The target is the UPF0235 protein DCMF_09315 from Peptococcaceae, or possibly one domain of it: MIDLVDKGNRIAFKVKVQPRASKSEIAGIIGDAVKLRITSPPVDGAANEAVIRFFADLFRKPAKDIAIISGLLSRNKIVEISGLSLSEAKKAFQIE

The starting binder is a nanobody, numbered sequentially along its chain rather than by an antibody scheme: EVQLVESGGGLVQAGGSLRLSCVASGISISHDTMAWYRQPPGNERDWVATIIEDVAFYADSVKGRFTVSRDNAKNTLYLQMNSLEPEDTATYYCWDHDHDIWGQGTLVTVSS

Backbone model:
């Protein structure tokens, strides 16, 4: 199942990215990851920027609070969000 | 001096196992986000696994076969690789995300 790592002030989790989608959206949980569709092309820099913008918008946080801490060149990425509670993350990902 | 040194690579037949070690000196890795990457011949570095606190994340291609762990007393990160396939052939790198330090790499060759 998905792991949400609570580092006190930060939540980290795995994301599987699907680029070139018609709209940006969370498409559910797949295995251990949040499946995220993004509209950007599959170029790594553009995909990473789209992931950051998506979560910044979703959680109403500045882009600097969203980091991709692993998988910058991969469709499997680890995202870390500062100032996010575990309950906020669970609600957004429709867990429990 | 701050450095990460990987070891444990070598030649192994498909289906075999290897355990890689990454020993840190000059820094403590006990609370750092640490990762393993690999670079197959002629390709770019590819993410393998990341450990945050006590929770490990894996790329889909290695999940269920590879296990990352950390021994804080030895300041060492491990990668246990089981059920190795020729596609796992690569130079494996240890990375400390928090200090942005890479090791020199250790070569793993999996023969069919």
């Amino acid at each position: 199942m998905i792991d949400l790592v609570d580092k006190g002030n930060r939540i980290a989790f795995k994301v599987k990215v699907q680029p070139r989608a018609s709209k940006s959206e969370i498409a559910g949980i797949i295995g251990d990851a949040v499946k995220l569709r993004i509209t950007s092309p599959p170029v790594d820099g553009a995909a990473n920027e789209a992931v950051i913008r998506f979560f910044a918008d979703l959680f109403r946080k500045p882009a600097k609070d969203i980091a991709i801490i692993s998988g910058l060149l991969s469709r499997n990425k680890i995202v870390e969000i500062s100032g996010l509670s575990l309950s906020e993350a669970k609600k957004a990902f429709q867990i429990e | 001096e701050v450095q990460l040194v990987e070891s444990g690579g070598g030649l192994v037949q498909a289906g075999g196992s290897l355990r890689l070690s990454c020993v840190a000196s000059g820094i403590s890795i006990s609370h750092d986000t640490m990762a393993w990457y690999r670079q197959p011949p002629g390709n770019e570095r590819d993410w393998v696994a990341t450990i945050i606190e006590d929770v490990a994340f894996y790329a889909d291609s290695v999940k269920g076969r590879f296990t990352v762990s950390r021994d804080n007393a030895k300041n060492t990160l491990y990668l246990q690789m089981n059920s190795l396939e020729p596609e796992d052939t690569a130079t494996y790198y240890c990375w400390d995300h928090d200090h942005d330090i890479w090791g020199q790499g250790t070569l793993v060759t999996v023969s069919s």

The site is a stretch of β-strands and neighboring loops, where the target's hydrophobic Val5, Phe13, Ile69 and Ile78 lie among charged residues. The binder meets it mainly with CDR2, its second complementarity-determining region, and with its framework. In CDR2, Ile52, Val55 and Phe57 all rest on target Val5, while Thr50 hydrogen-bonds to target Ser70. In the framework, Trp47 lies against target Ser70, Gly71, Asn76 and Ile78, and Asp60 and Lys63 form salt bridges. From CDR3, His97 touches target Ile69.

All structures and outcomes here are computed predictions, and none comes from an experiment. Each mutant is made from, and compared with, the current lead, which at first is the starting nanobody. Mutations are always in the binder.

## Mutant 1: Ile52Tyr

Ile52, in CDR2, sits against target Val5, Lys7 and Ile69. Tyrosine here is disfavored by the calculation, and the starting design remains the current lead. No reliable binding pose emerges, so there are no new contacts to interpret. The larger ring may be hard to accommodate among these particular neighbors.

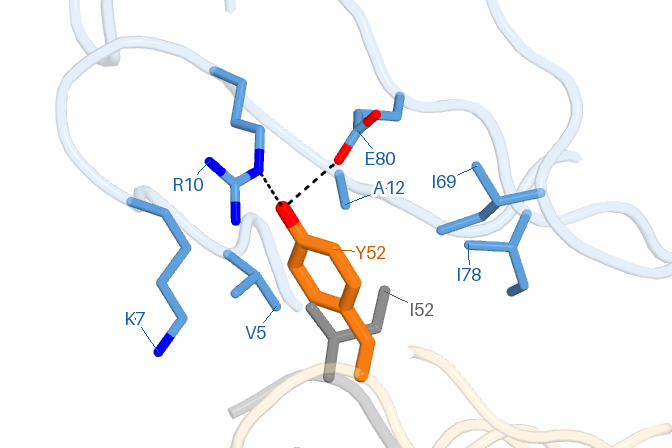
Ile52Tyr near target Val5, Lys7, Ile69 and Glu80, with the old side chain in gray, the new one in orange and target residues in blue. Only one of the repeated predictions is pictured each time, with dashes for its possible hydrogen bonds; the discussion ignores those that don't recur across predictions.

## Mutant 2: Thr33Lys, Val55Ile, Tyr58Arg

Thr33, in CDR1, grazes target Lys7 and Ile69. In CDR2, Val55 touches target Asp3 and Val5, and the backbone of Tyr58 hydrogen-bonds to target Lys14. The predicted effect is strongly negative, and the complex has no trustworthy arrangement. Two added positive charges near target lysines could be responsible, but the three mutations cannot be separated here.

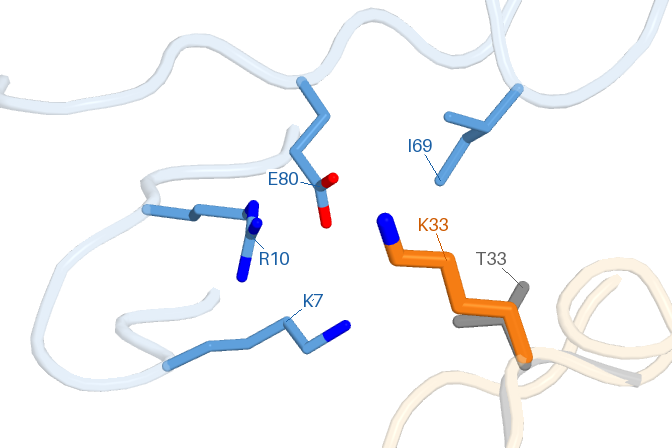
Thr33Lys, overlaid on the earlier pose, near target Lys7, Arg10, Ile69 and Glu80.

## Mutant 3: Ile52Tyr, Glu53Leu, His97Tyr

Ile52 contacts target Val5, Lys7 and Ile69, its neighbor Glu53 only brushes target Lys7, and His97 leans on target Ile69. The modelled interface improves greatly, and this mutant becomes the current lead.

Tyr52 keeps the isoleucine's partners, adds target Ala12 and Glu80, and hydrogen-bonds to that glutamate. Leu53 settles against target Lys7, whose long hydrocarbon stem can suit a nonpolar partner, and Tyr97 stays on target Ile69. Elsewhere, binder Asp60 gains a backbone hydrogen bond to target Asn76, and binder Phe57 loses touch with target Asp3. Since Ile52Tyr alone is disfavored, its value seems to depend on one or both companions.

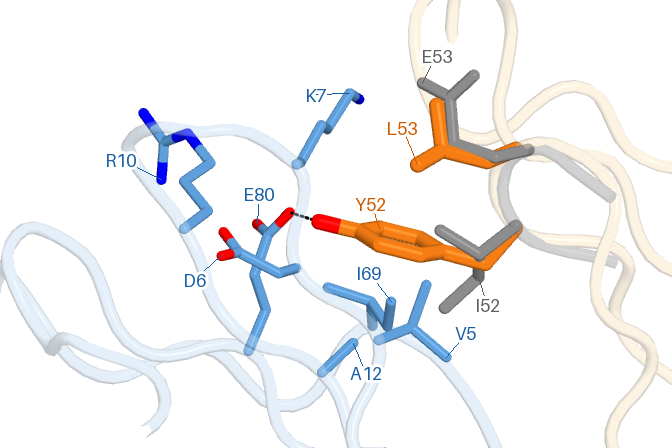
Ile52Tyr and Glu53Leu beside target Val5, Lys7, Ala12, Ile69 and Glu80.

## Mutant 4: Phe57Asp

The ring of Phe57 covers target Val5, Phe13, Lys14 and Ile78. With aspartate, the modelled interface deteriorates sharply, leaving no dependable pose. A short, charged side chain probably cannot replace a ring on this largely nonpolar patch, even with a lysine nearby.

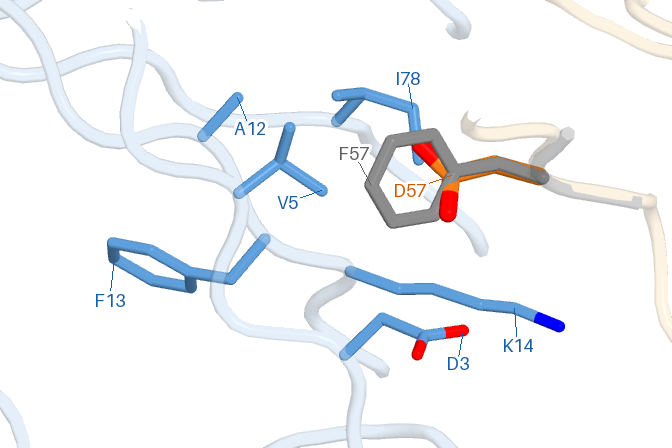
Phe57Asp, overlaid on the earlier pose, near target Val5, Phe13, Lys14 and Ile78.

## Mutant 5: Val55Ile

Val55 rests on target Asp3 and Val5, and isoleucine adds just one carbon. The calculation strongly disfavors it and cannot place the binder with confidence. There may be little spare room here, although the contacts do not explain so large an effect.

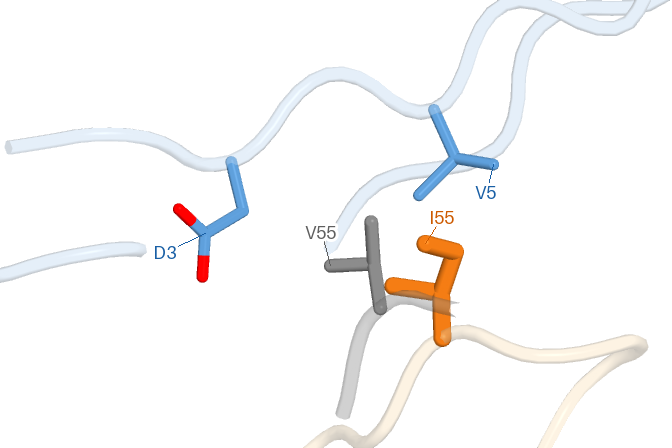
Val55Ile next to target Asp3 and Val5.

## Mutant 6: Tyr97His

Tyr97 lies on target Ile69, and this mutation restores the starting histidine. The predicted effect is large and negative, with no well-defined complex. This isolates Tyr97 as important to the current lead, perhaps because its larger, less polar ring covers the isoleucine better.

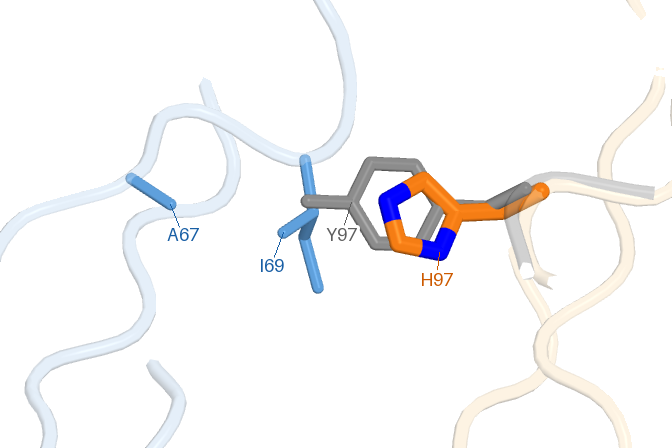
Tyr97His beside target Ala67 and Ile69.

## Mutant 7: Thr50Lys, Phe57Val, Tyr58Phe

Thr50 hydrogen-bonds to target Ser70, Phe57 spans target Val5, Phe13, Lys14 and Ile78, and Tyr58 holds target Lys14 through its backbone. Together the mutations are heavily disfavored, and the pose becomes uncertain. A long lysine might disrupt the serine bond, and valine would cover less than a ring, but no single cause can be assigned.

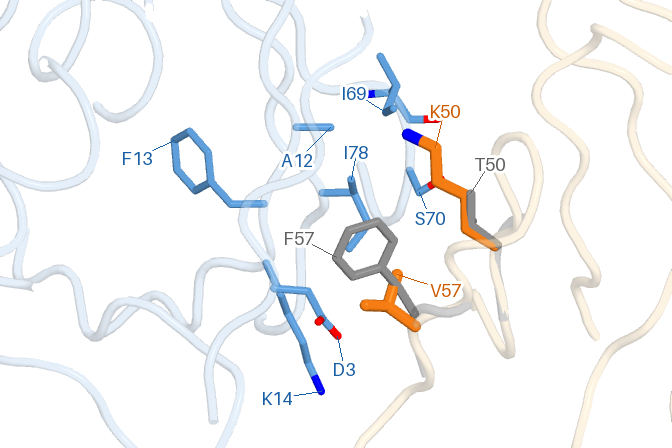
Phe57Val and Thr50Lys, overlaid on the earlier pose, near target Phe13, Lys14, Ser70 and Ile78.

## Mutant 8: Thr33Pro

Thr33 makes only glancing contact with target Lys7 and Ile69. On changing it to proline, the modelled interface deteriorates badly and no credible pose remains. Proline restricts the backbone and lacks an amide hydrogen, so the damage may be to the binder's own shape.

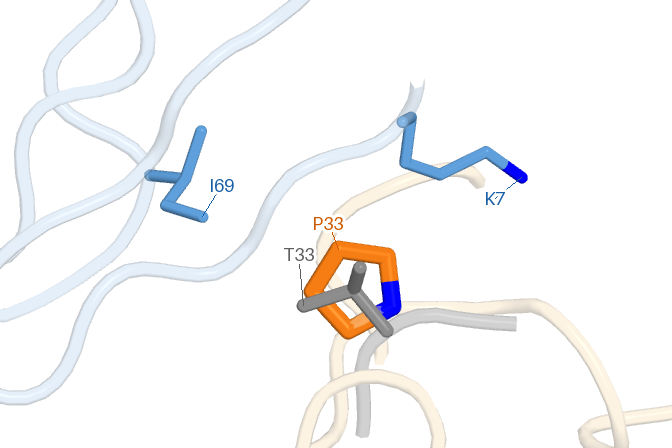
Thr33Pro near target Lys7 and Ile69.

## Mutant 9: Tyr52Lys

Tyr52 touches target Val5, Lys7, Ala12 and Ile69 and hydrogen-bonds to target Glu80. Lysine has a strongly negative predicted effect, and the binder finds no settled position. Although it could pair with the glutamate, it lacks the ring's broad surface and would put a positive charge near target Lys7 and Arg10.

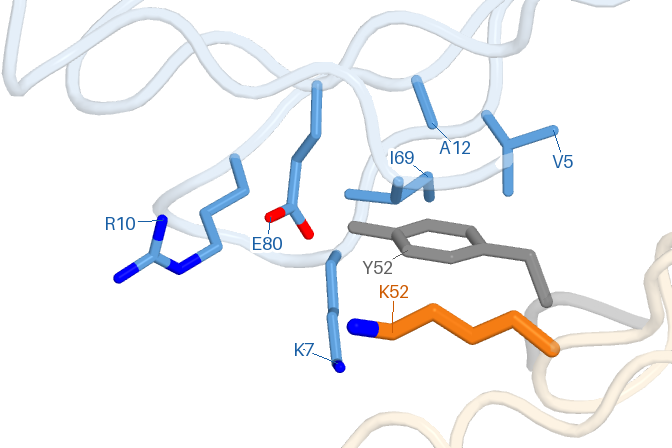
Tyr52Lys, overlaid on the earlier pose, among target Val5, Lys7, Arg10, Ile69 and Glu80.

## Mutant 10: Leu53Met, Tyr58Val, Tyr97Asp

Leu53 contacts target Lys7, the Tyr58 backbone bonds to target Lys14, and Tyr97 covers target Ile69. This combination is disfavored by a wide margin and yields no reliable pose. Replacing the ring at 97 with a charge is a plausible cause, given the histidine result, though the other mutations may contribute.

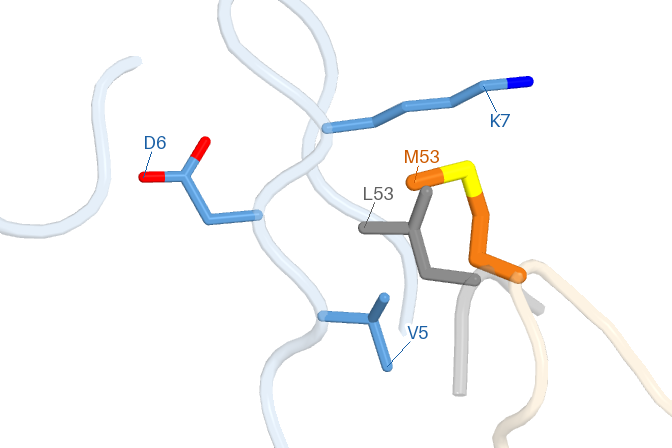
Leu53Met near target Val5, Asp6 and Lys7.

## Mutant 11: Ser30Asp, Tyr52Leu, Leu53Glu

Ser30, in CDR1, has no lasting target contact. Tyr52 reaches from target Val5 to Glu80, and Leu53 lies along target Lys7. The modelled interface deteriorates severely, to the point that its geometry is unresolved. Leucine cannot make the tyrosine's hydrogen bond, which may matter, but the two added acids could also be involved.

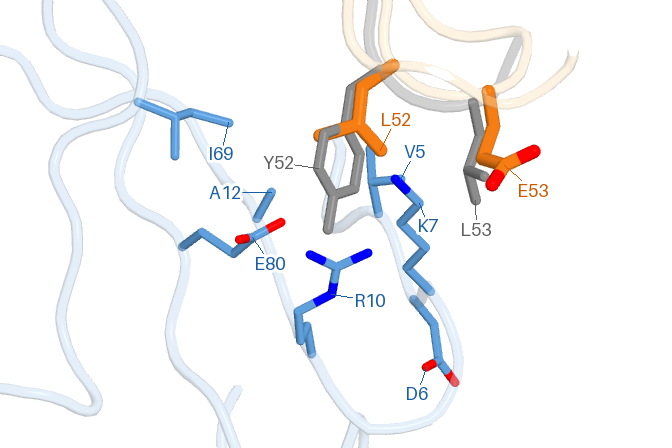
Tyr52Leu and Leu53Glu near target Val5, Lys7, Ile69 and Glu80.

## Mutant 12: Asp54Thr

Asp54 sits in CDR2 between Leu53 and Val55, with no persistent target contact. Threonine is favored by the calculation, and the mutation joins the current lead. Thr54 makes no stable contact either, so the contacts offer no explanation. An effect on the loop's shape or charge is possible.

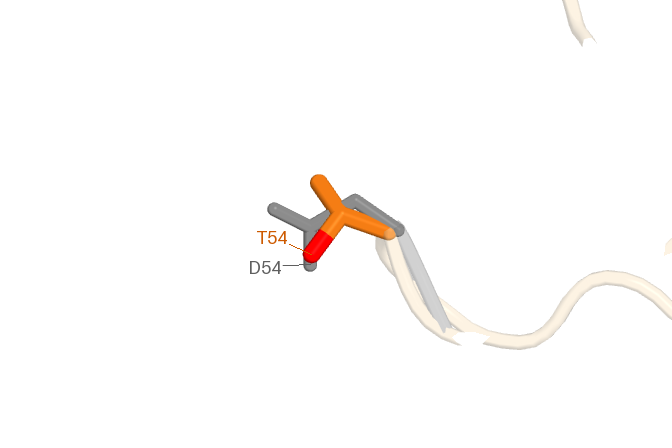
Asp54Thr, with no target residue close enough to be drawn.

## Mutant 13: Val55Leu

Val55 still meets target Asp3 and Val5. For leucine, the predicted effect is strongly negative, and no convincing pose forms. Both larger aliphatic residues are now disfavored, which suggests that this position needs valine's compact size.

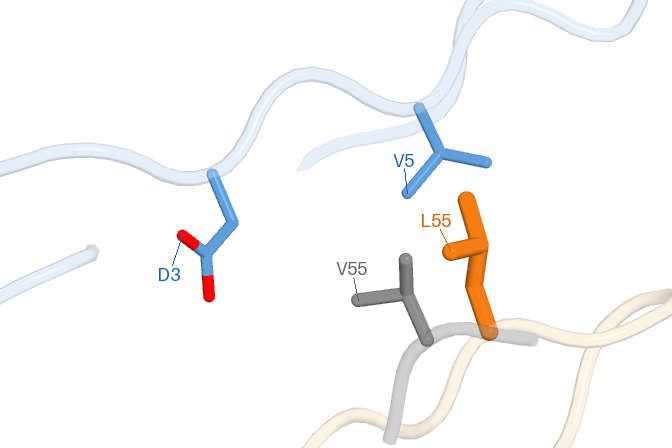
Val55Leu beside target Asp3 and Val5.

## Mutant 14: Leu53Phe, Phe57Trp, Tyr97Leu

Leu53 lies on target Lys7 and Tyr97 on target Ile69. Phe57 touches target Val5, Phe13, Lys14, Ile78 and, in the current lead, Asp3 again. The calculation strongly disfavors the trio, although it does produce a pose.

Phe53 contacts target Val5 instead of Lys7, Trp57 trades target Asp3 for Ala12, and Leu97 stays on target Ile69. Binder Lys63 no longer packs against target Asp32, and binder Asp60 moves away from that like charge. The bulkier rings may shift the binder's seating, but no mutation can be blamed individually.

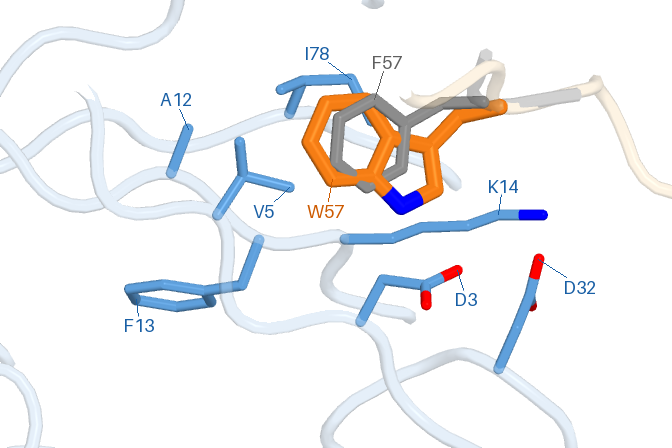
Phe57Trp among target Val5, Ala12, Phe13, Lys14 and Ile78.

## Mutant 15: Tyr52Ile

Tyr52 contacts target Val5, Lys7, Ala12, Ile69 and Glu80, and this mutation returns it to the starting residue. The modelled interface deteriorates greatly. Ile52 retains only target Val5 and Lys7, losing the other three partners and the hydrogen bond. Tyrosine's reach appears valuable in this background, in contrast to mutant 1: the same substitution can have opposite effects depending on the surrounding sequence.

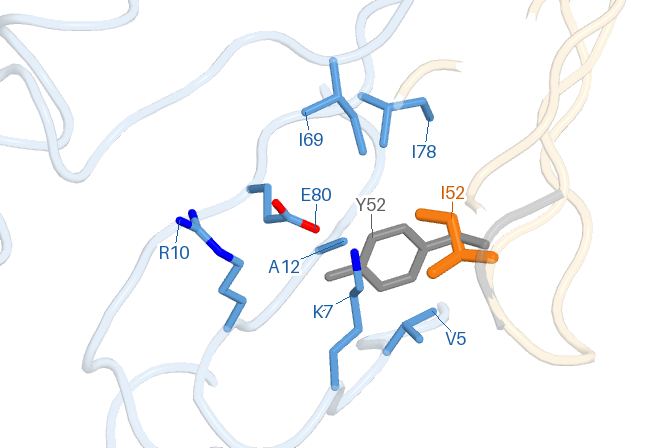
Tyr52Ile near target Val5, Lys7, Ala12, Ile69 and Glu80.

## Mutant 16: Tyr52Asn

Tyr52 combines nonpolar packing with a hydrogen bond to target Glu80. Asparagine is strongly disfavored, giving no dependable complex. It can donate hydrogen bonds, but is probably too short to reach the glutamate and too polar to replace the ring.

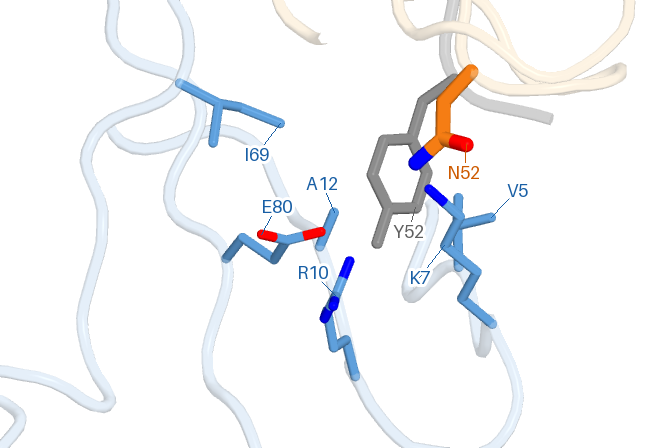
Tyr52Asn, overlaid on the earlier pose, near target Val5, Lys7, Ile69 and Glu80.

## Mutant 17: Phe57Tyr

Phe57 lies against target Asp3, Val5, Phe13, Lys14 and Ile78, and tyrosine adds only a hydroxyl. The predicted effect is large and negative, with the binder's placement left uncertain. The hydroxyl may be crowded or buried without a partner. Together with the aspartate result, this suggests a preference for a wholly nonpolar ring.

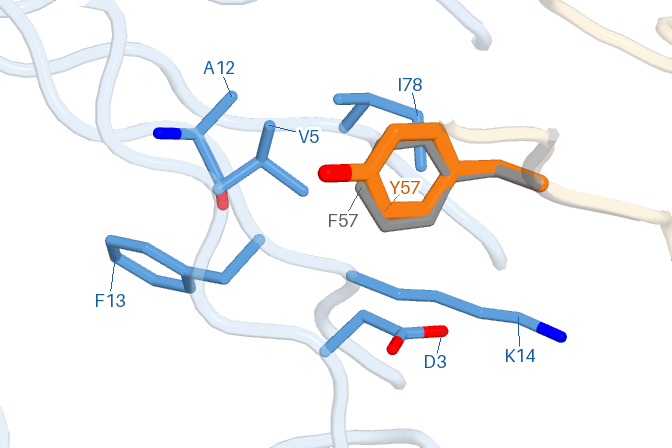
Phe57Tyr, overlaid on the earlier pose, near target Asp3, Val5, Phe13, Lys14 and Ile78.

## Mutant 18: Trp95Gln

Trp95, in CDR3, just skims target Ile69. With glutamine the modelled interface improves, and this mutant becomes the current lead. Gln95 has no regular target contact, so no new interaction accounts for the gain. Removing a bulky ring might let nearby residues settle better.

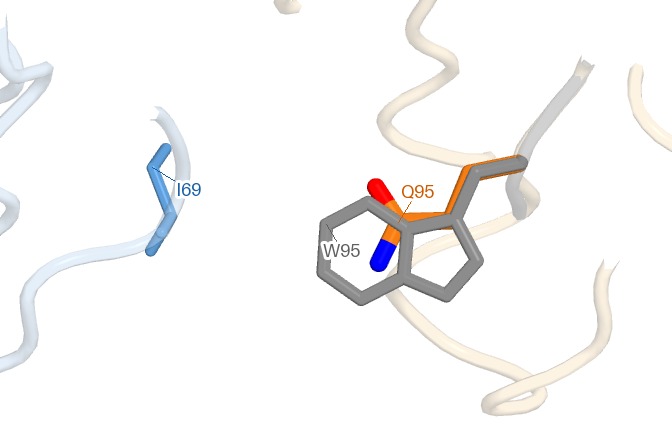
Trp95Gln near target Ile69.

## What the target wants

Mutant 18 is the best design overall, carrying Ile52Tyr, Glu53Leu, Asp54Thr, Trp95Gln and His97Tyr. The calculation favors it greatly over the start and models its interface with confidence.

Its sequence is: EVQLVESGGGLVQAGGSLRLSCVASGISISHDTMAWYRQPPGNERDWVATIYLTVAFYADSVKGRFTVSRDNAKNTLYLQMNSLEPEDTATYYCQDYDHDIWGQGTLVTVSS

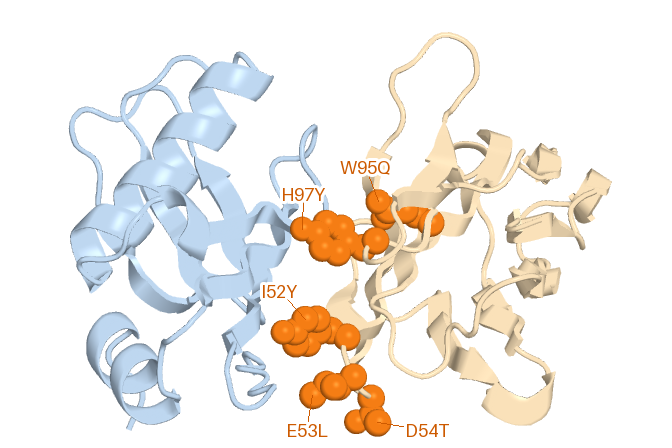
The whole final complex, with the target in pale blue, the binder in pale orange and side chains that differ from the start as orange spheres.

The predictions favor a closely fitted nonpolar surface over target Val5, Phe13, Ile69 and Ile78. On the binder, that means phenylalanine at 57, a compact valine at 55, and tyrosines at both 52 and 97, the first reaching target Glu80 and the second covering target Ile69. Leu53 accompanies them on target Lys7, though its own contribution is never isolated. At 54 and 95, threonine and glutamine are preferred to the starting residues without making steady contacts.

The framework contacts persist but are untested by mutation. Binder Trp47 packs around target Ser70 and Ile78, and binder Tyr37 hydrogen-bonds to the backbone of target Gly71. Binder Asp60 pairs with target Lys14 and Lys16, and binder Lys63 with target Asp32. In CDR2, the hydrogen bonds from Thr50 and the Tyr58 backbone also remain, and those positions change only in combination with others.

The predictions argue against larger aliphatic residues at 55, a charge or hydroxyl at 57, proline at 33, and histidine at 97. Once the surrounding mutations are in place, they also disfavor replacing Tyr52 with isoleucine, lysine or asparagine.